Engineer: What is the target?

Analyst: A phage integrase family protein from an unclassified Streptomyces, possibly just one domain. The site spans a helix, nearby loops and short stretches of strand.

Engineer: The target sequence is: MTQVEQPANLNRWTDSAARLITLILIRCGLRVSDACTIQFDCLLHDGQGAPYLRYFNKMSREAAVPIDEEIETEIRAQQQRILQRWPDGNPHLFPRLKGNADGTRHSYR

The starting antibody Fv is: VH: QVQLQQSGAELMKPGASVKISCKSTGYTFTDFYMEWIKQRPGHGLEWIGEIDPEDGKTNYNEKFKGKATFTADTSSNTAYMQLSSLTFEDSAVYYCARRGRKGTRGLFNYWGQGTSVTVSS VL: DIVMTQSPSSLSASLGGRVTITCKASQDIGMYLGWYQHRPGKGPRLLIHYGSLLYPGIPSRFSGGGSGRDYSFNISNLEPEDIATYYCLQVYSPSTFGGGTKLEIK

Folding the sequences together gives this model.
Amino acid sequence: MTQVEQPANLNRWTDSAARLITLILIRCGLRVSDACTIQFDCLLHDGQGAPYLRYFNKMSREAAVPIDEEIETEIRAQQQRILQRWPDGNPHLFPRLKGNADGTRHSYR
Amino acid sequence: QVQLQQSGAELMKPGASVKISCKSTGYTFTDFYMEWIKQRPGHGLEWIGEIDPEDGKTNYNEKFKGKATFTADTSSNTAYMQLSSLTFEDSAVYYCARRGRKGTRGLFNYWGQGTSVTVSS
Amino acid sequence: DIVMTQSPSSLSASLGGRVTITCKASQDIGMYLGWYQHRPGKGPRLLIHYGSLLYPGIPSRFSGGGSGRDYSFNISNLEPEDIATYYCLQVYSPSTFGGGTKLEIK
């Protein structure tokens, strides 16, 4: 790994992810553990195009919460950051960076 | 440096069978589905189906059931497609392509160079 | 099977110009749509995946958008190497391509 890919890029990536998690906690009211386990494919739209965030609650049941345009935009930015690092795709919106070369592990905080 | 290297062009007679290979390098072969695509001259791209190299399970486009058979050899990291009972309509370029990581519903992000099959009497 | 209706079937445009290609799905396919470039003598190249996300290494003059059943693809600042046939692909289940759009530059 290069210096660009290790300390500085990891911190910037982690800060961006933490900011998005914080927005989700504040505006959507999810538990931290539920927010940290959100799947990559978490954006839904209803028949009128309104955006929702899909997640799994404490009962491991699928749920959705309405989101605003800012959160939708930030989720898309996070998806793009993930795909720049893992062009083959990633099942998690918040993957763990260390020890996760193929991107299969989610963040535990 | 993911690479998919396909076998060479084939000139075949009607009624024969042909087997096209797709050798993978630069990634873990069993972690990704392999896709097969047909393009006849003057026509668009057409999905034939896919194979999971890990367990050999296949999913065929209904149009190609009975025509195409997929196999995979994990010892050589090579996927195969056999076309049986060849007709003129089977003359096409055939591509293998690797799908994105399992569980992501990703697009076909790496493609072989194509294998031309010509069926002529 | 999910039918992808791609329009137009052919286009002619000027260098430096802009084109738009559309695909309509016969049912909701969410973000599971991509756009491919297929130049003669080369294998197809993935440009846009997950509906609107630029594949790594692809120039930003390519873009995609839409959701549900209606998807669009744009090329701006057309260059000579953009002469190709373009396809949408849905991977929701089972995978199906659009009919293609042949782009010429005059």

Analyst: Numbering runs sequentially along each chain, and binder residues are marked VH or VL. All structures and binding effects here are computed, and only experiments could confirm them. Initially, VH CDR-H3 meets the target's Asp88 loop, VL CDR-L2 lies along the helix around Leu83, and VL CDR-L1 reaches Asp41. This design is the first template, and each predicted improvement replaces it.

Engineer: Is binding lost with VH asparagine 109 to arginine plus VL leucine 54 to asparagine?

Analyst: No, it's predicted to be preserved. VH 109 in CDR-H3 gives up its hydrogen bond to Asp88, and the VL 54 backbone releases Gln80, while VL Tyr55 settles against Pro87. Neither bond seems essential, and the template stays.

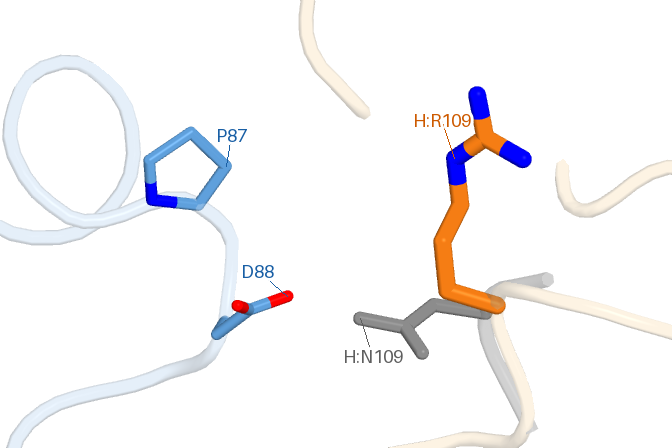
VH asparagine 109 to arginine near Pro87 and Asp88, with the old side chain gray, the new one orange and target residues blue. Each close-up shows one of several predicted models, with close polar atoms joined by dashes; the description keeps to bonds found in a majority of the models.

Engineer: What is the expected affinity change for VH arginine 101 to methionine with VH glycine 106 to serine?

Analyst: None to speak of, so neither is kept. Both sit in CDR-H3. VH Met101 trades contact with Asp102 for Gly89 but retains the backbone hydrogen bond to Asp88. VH Ser106, like the glycine, finds no lasting partner.

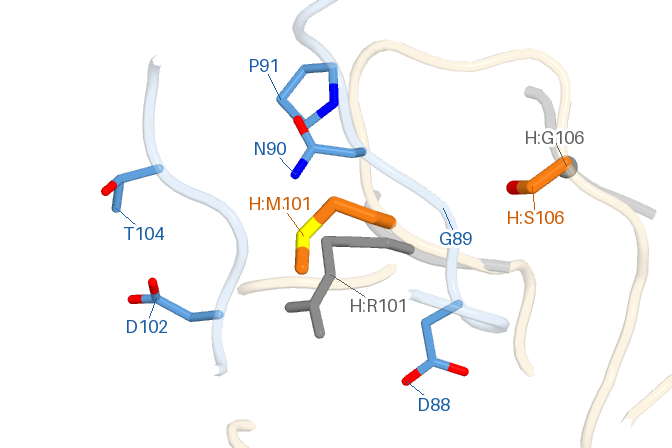
VH arginine 101 to methionine and glycine 106 to serine, with target Asp88, Gly89 and Asp102.

Engineer: Identify the impact of VL tyrosine 50 to glycine and VL tyrosine 55 to leucine.

Analyst: Predicted binding strength increases, making this the template. In CDR-L2, VL 50 loses its ring contacts with Phe40 and Leu83 but gains a backbone hydrogen bond to Gln80. VL 55 just grazes Pro87, before and after. VH Arg105 also forms a salt bridge with Asp41. This mutant alone can't separate the two effects.

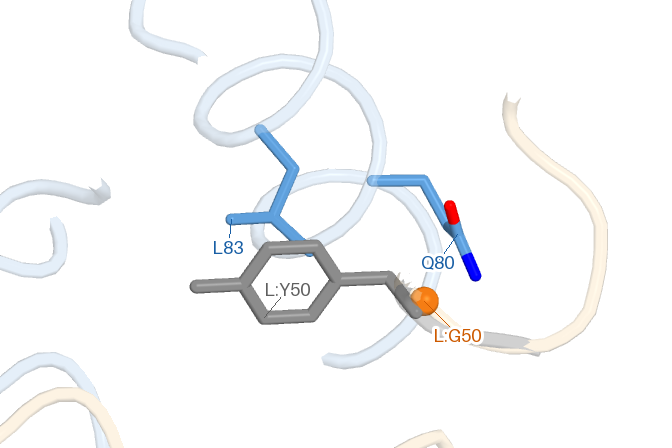
VL tyrosine 50 to glycine beside target Gln80 and Leu83, with the old binder overlaid on the new pose.

Engineer: Does VL histidine 49 to phenylalanine hurt binding?

Analyst: Yes, badly, in the prediction. Either ring at this framework position rests on Leu83 and Pro87, so the contacts don't explain it. Histidine's smaller size or polarity may matter, and it stays.

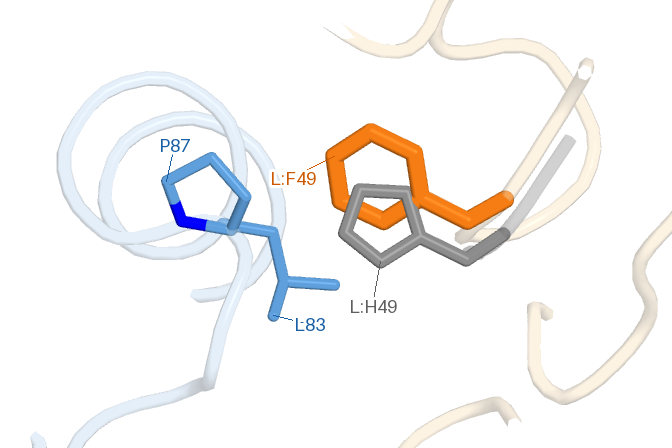
VL histidine 49 to phenylalanine beside target Leu83 and Pro87.

Engineer: Is binding lost with VH arginine 101 to leucine plus VL leucine 53 to methionine?

Analyst: Yes, predicted binding declines sharply. VH Leu101 keeps the backbone bond to Asp88 and touches Pro91, but cannot make the salt bridge to Asp102 that arginine has in this template. VL Met53 in CDR-L2 adds Gln84 to its contacts with Gln80 and Leu83, while VL Gly50 loses its bond to Gln80. Either mutation could be responsible, and both are dropped.

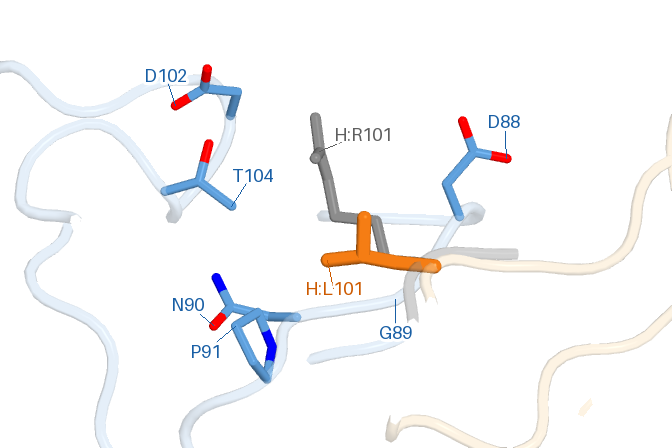
VH arginine 101 to leucine, with target Asp88, Pro91 and Asp102.

Engineer: What is the expected affinity change for VL glycine 50 back to tyrosine?

Analyst: An increase, and it becomes the template. The pose shifts, and the ring lies against Phe40, Asp41 and Gln79, probably covering surface that glycine cannot. VH Asn109 gains a hydrogen bond to the Pro87 backbone, though VH Arg105 leaves Asp41. Only VL Leu55 now differs from the start, which suggests it drove the earlier gain.

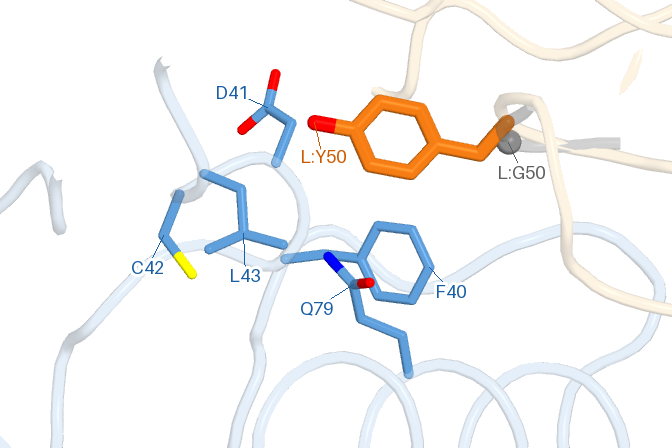
VL glycine 50 to tyrosine near target Phe40, Asp41 and Gln79, with the old binder overlaid on the new pose.

Engineer: Identify the impact of VL serine 52 to proline with VL leucine 55 to phenylalanine.

Analyst: Modelled binding strength falls steeply, so the template stands. Proline has no hydroxyl to maintain VL Ser52's hydrogen bond to Arg76, and it may strain CDR-L2. VL Phe55 only brushes Pro87, whereas leucine sat against Leu83. Both may contribute.

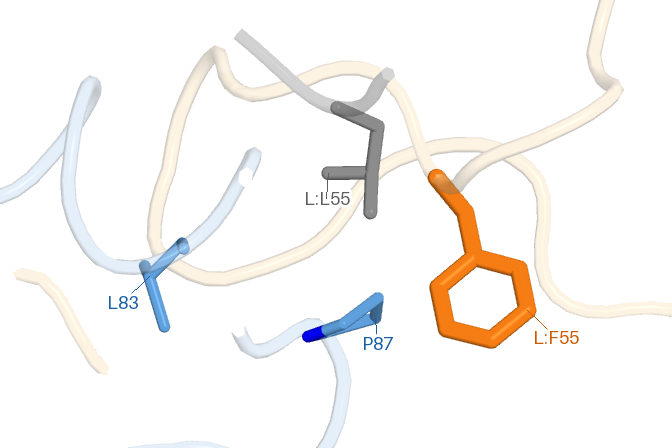
VL leucine 55 to phenylalanine beside target Leu83 and Pro87.

Engineer: Does VH arginine 98 to isoleucine hurt binding?

Analyst: Yes, severely by prediction, and it is discarded. VH Arg98 in CDR-H3 forms a salt bridge with Asp88, which a short, uncharged side chain cannot replace. The mutant has no reliable modelled placement, suggesting that this charge pair anchors the complex.

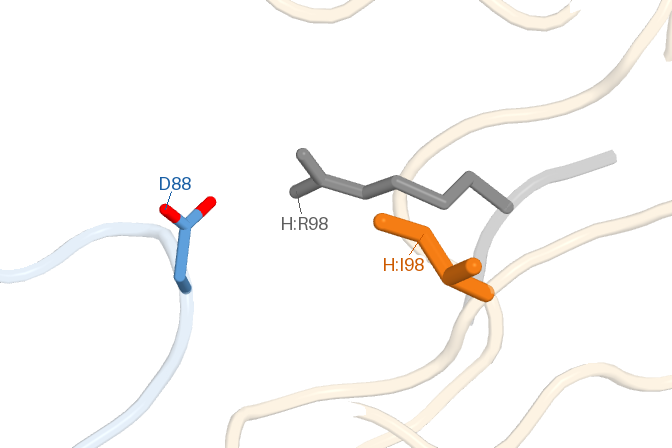
VH arginine 98 to isoleucine, with target Asp88.

Engineer: Is binding lost with VH arginine 101 to glutamate plus VL serine 52 to aspartate?

Analyst: Yes, predicted binding drops heavily, and neither is kept. The original residues hydrogen-bond to the Asp88 backbone and Arg76, respectively, but the mutant's pose is too uncertain to read. Repulsion between VH Glu101 and Asp88 is plausible, though VL Asp52 could also be responsible.

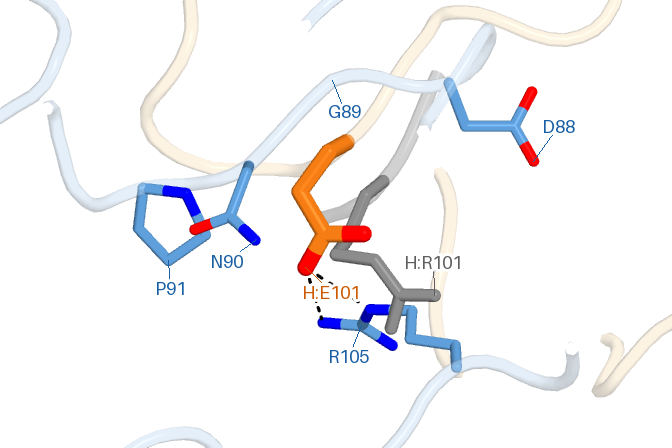
VH arginine 101 to glutamate near the target loop from Asp88 to Pro91.

Engineer: What is the expected affinity change for VL tyrosine 32 to serine with VL tyrosine 50 to phenylalanine?

Analyst: A decrease, leaving the template unchanged. VL Tyr32 in CDR-L1 touches and hydrogen-bonds to Asp41, which serine seems too short to reach. VL Phe50 retains the tyrosine's contacts, and VH Arg105 regains Asp41. That points toward VL 32, without proving it.

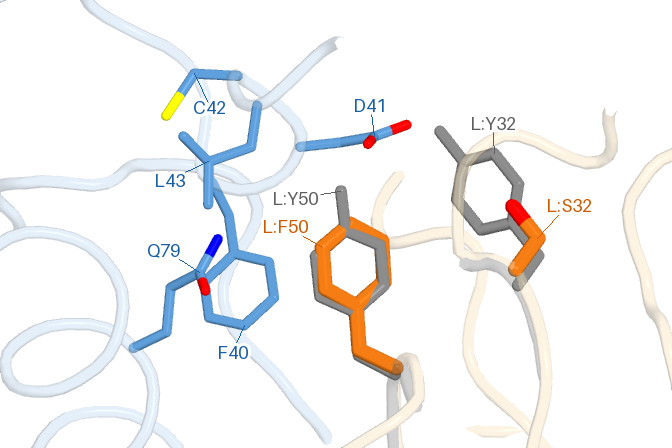
VL tyrosine 50 to phenylalanine and tyrosine 32 to serine, with target Phe40, Asp41 and Gln79.

Engineer: Identify the impact of VH arginine 98 to leucine and VL leucine 55 to tyrosine.

Analyst: Computed binding strength decreases greatly, and both are dropped. The salt bridge from VH 98 to Asp88 disappears and the pose shifts. VL Tyr55 leaves Leu83 and, along with VH Tyr110, hydrogen-bonds to Asp88. Given the isoleucine result, neutral donors seem a poor substitute for the arginine.

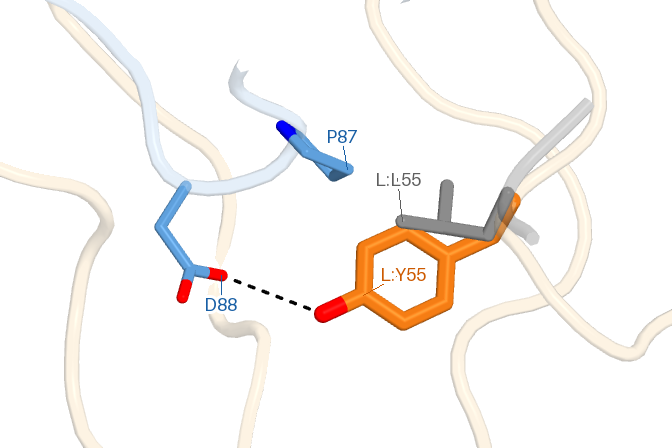
VL leucine 55 to tyrosine near target Pro87 and Asp88, with the old binder overlaid on the new pose.

Engineer: Does VL tyrosine 50 to histidine with VL leucine 54 to phenylalanine hurt binding?

Analyst: Yes, the predicted loss is large, so the template holds. VL His50 keeps Phe40 and gains a backbone bond to Arg76, but leaves Asp41 and Gln79. VL Phe54 retains the backbone bonds to Gln80 and Gln84, and leans on Gln80. VL Met31 also loses Leu43 and His45. The smaller ring at VL 50 may cover too little, though neither mutation is isolated.

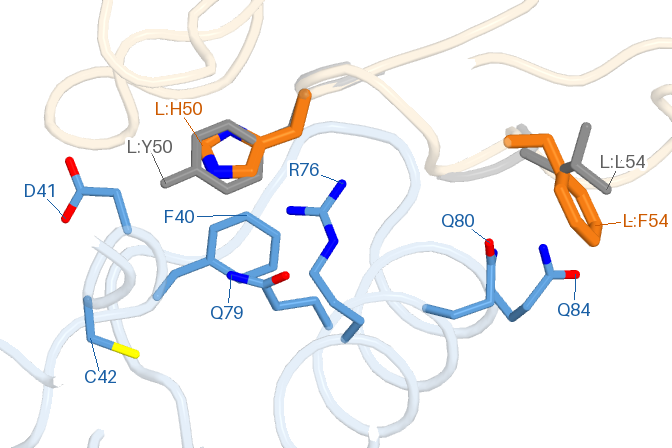
VL tyrosine 50 to histidine and leucine 54 to phenylalanine, with target Phe40, Arg76, Gln80 and Gln84.

Engineer: Is binding lost with VH glycine 106 to methionine plus VL glycine 30 to glutamate?

Analyst: No, it's predicted to improve, giving a new template. Neither glycine had a stable contact. VH Met106 now reaches Leu83, Asp88 and Gly89, offering the leucine a nonpolar partner. VL Glu30 in CDR-L1 touches Leu44 and forms a salt bridge with Arg54, to which VL Tyr32 now hydrogen-bonds. Either or both may supply the gain.

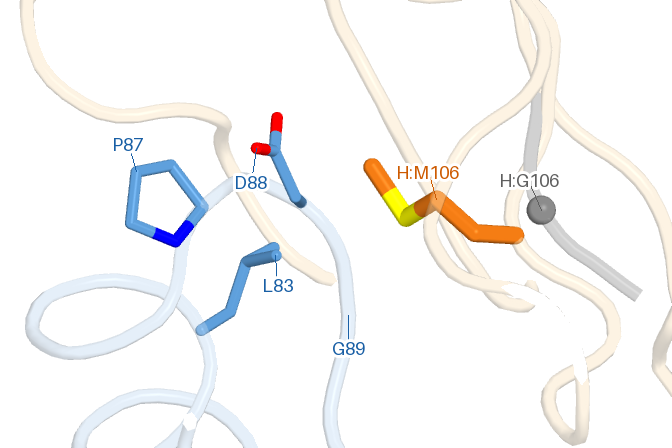
VH glycine 106 to methionine beside target Leu83, Asp88 and Gly89.

Engineer: What is the expected affinity change for VH glycine 103 to serine with VL leucine 55 to tyrosine?

Analyst: Essentially none, so the template stays. VH Ser103 in CDR-H3 firms up a faint contact with Pro91. VL Tyr55 keeps Leu83 and adds packing and a hydrogen bond at Pro87, which VL Pro56 leaves for Leu83. Leucine's advantage at VL 55 may depend on its surroundings.

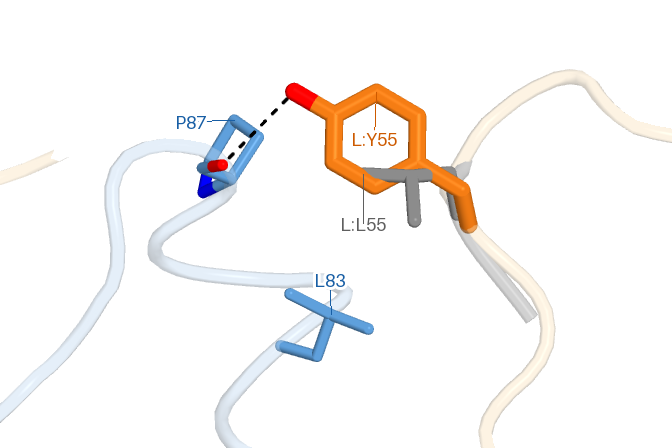
VL leucine 55 to tyrosine beside target Leu83 and Pro87.

Engineer: Identify the impact of VH arginine 101 to asparagine with VL leucine 53 to threonine.

Analyst: Predicted binding strength decreases markedly, and both are discarded. VH Asn101 keeps the Asp88 backbone bond and adds one to Gly89. The smaller VL Thr53 exchanges Phe40, Gln79 and Gln80 for Leu83, and VL Glu30 loses its salt bridge to Arg54. The light chain's grip may be what suffers, though either mutation could cause that.

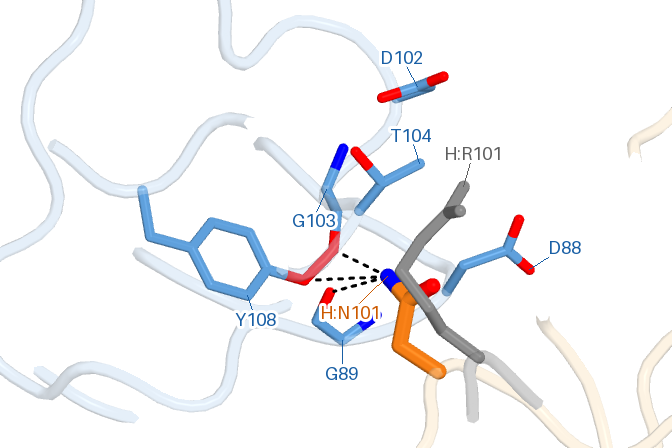
VH arginine 101 to asparagine, with target Asp88, Gly89 and Asp102.

Engineer: Does VH asparagine 109 to alanine hurt binding?

Analyst: No, predicted binding is essentially unchanged, and the template stays. Alanine forfeits the hydrogen bonds to Asp88 and the Pro87 backbone. As with arginine here, those bonds appear dispensable, perhaps because they barely outweigh bonding to water.

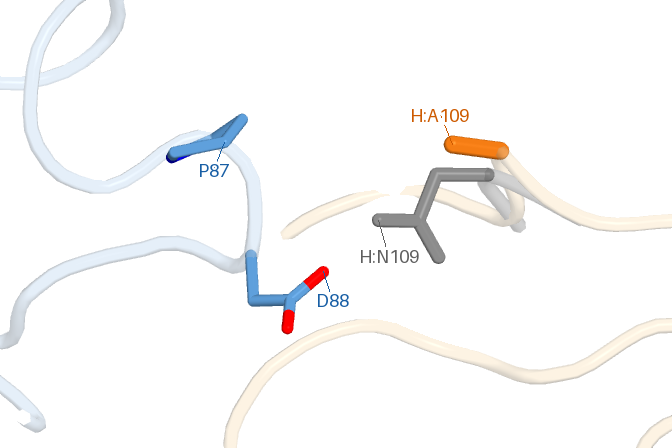
VH asparagine 109 to alanine near target Pro87 and Asp88.

Engineer: Which design is best overall?

Analyst: The one carrying VH glycine 106 to methionine, VL glycine 30 to glutamate and VL tyrosine 55 to leucine. It is predicted to bind far better than the start, with a confidently modelled interface.

Its sequence is: VH: QVQLQQSGAELMKPGASVKISCKSTGYTFTDFYMEWIKQRPGHGLEWIGEIDPEDGKTNYNEKFKGKATFTADTSSNTAYMQLSSLTFEDSAVYYCARRGRKGTRMLFNYWGQGTSVTVSS VL: DIVMTQSPSSLSASLGGRVTITCKASQDIEMYLGWYQHRPGKGPRLLIHYGSLLLPGIPSRFSGGGSGRDYSFNISNLEPEDIATYYCLQVYSPSTFGGGTKLEIK

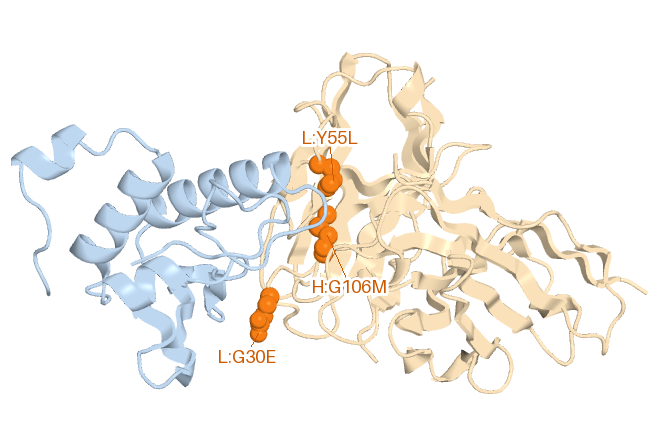
The final complex, with the target pale blue, the binder pale orange and side chains that differ from the start as orange spheres.

Engineer: What does this target want from a binder?

Analyst: The predictions favor arginine at VH 98 to pair with Asp88, tyrosines at VL 50 and VL 32 around Phe40 and Asp41, and histidine at VL 49 beside Leu83. They also favor methionine at VH 106 against Leu83 together with glutamate at VL 30 facing Arg54. Leucine suits VL 55, though tyrosine can be tolerated, and VH 109 is permissive.

They argue against removing the charge at VH 98 or putting phenylalanine at VL 49. On evidence from paired mutations only, it also looks safer to keep VL Ser52 and VL Leu53, and to avoid histidine at VL 50 and glutamate, leucine or asparagine at VH 101.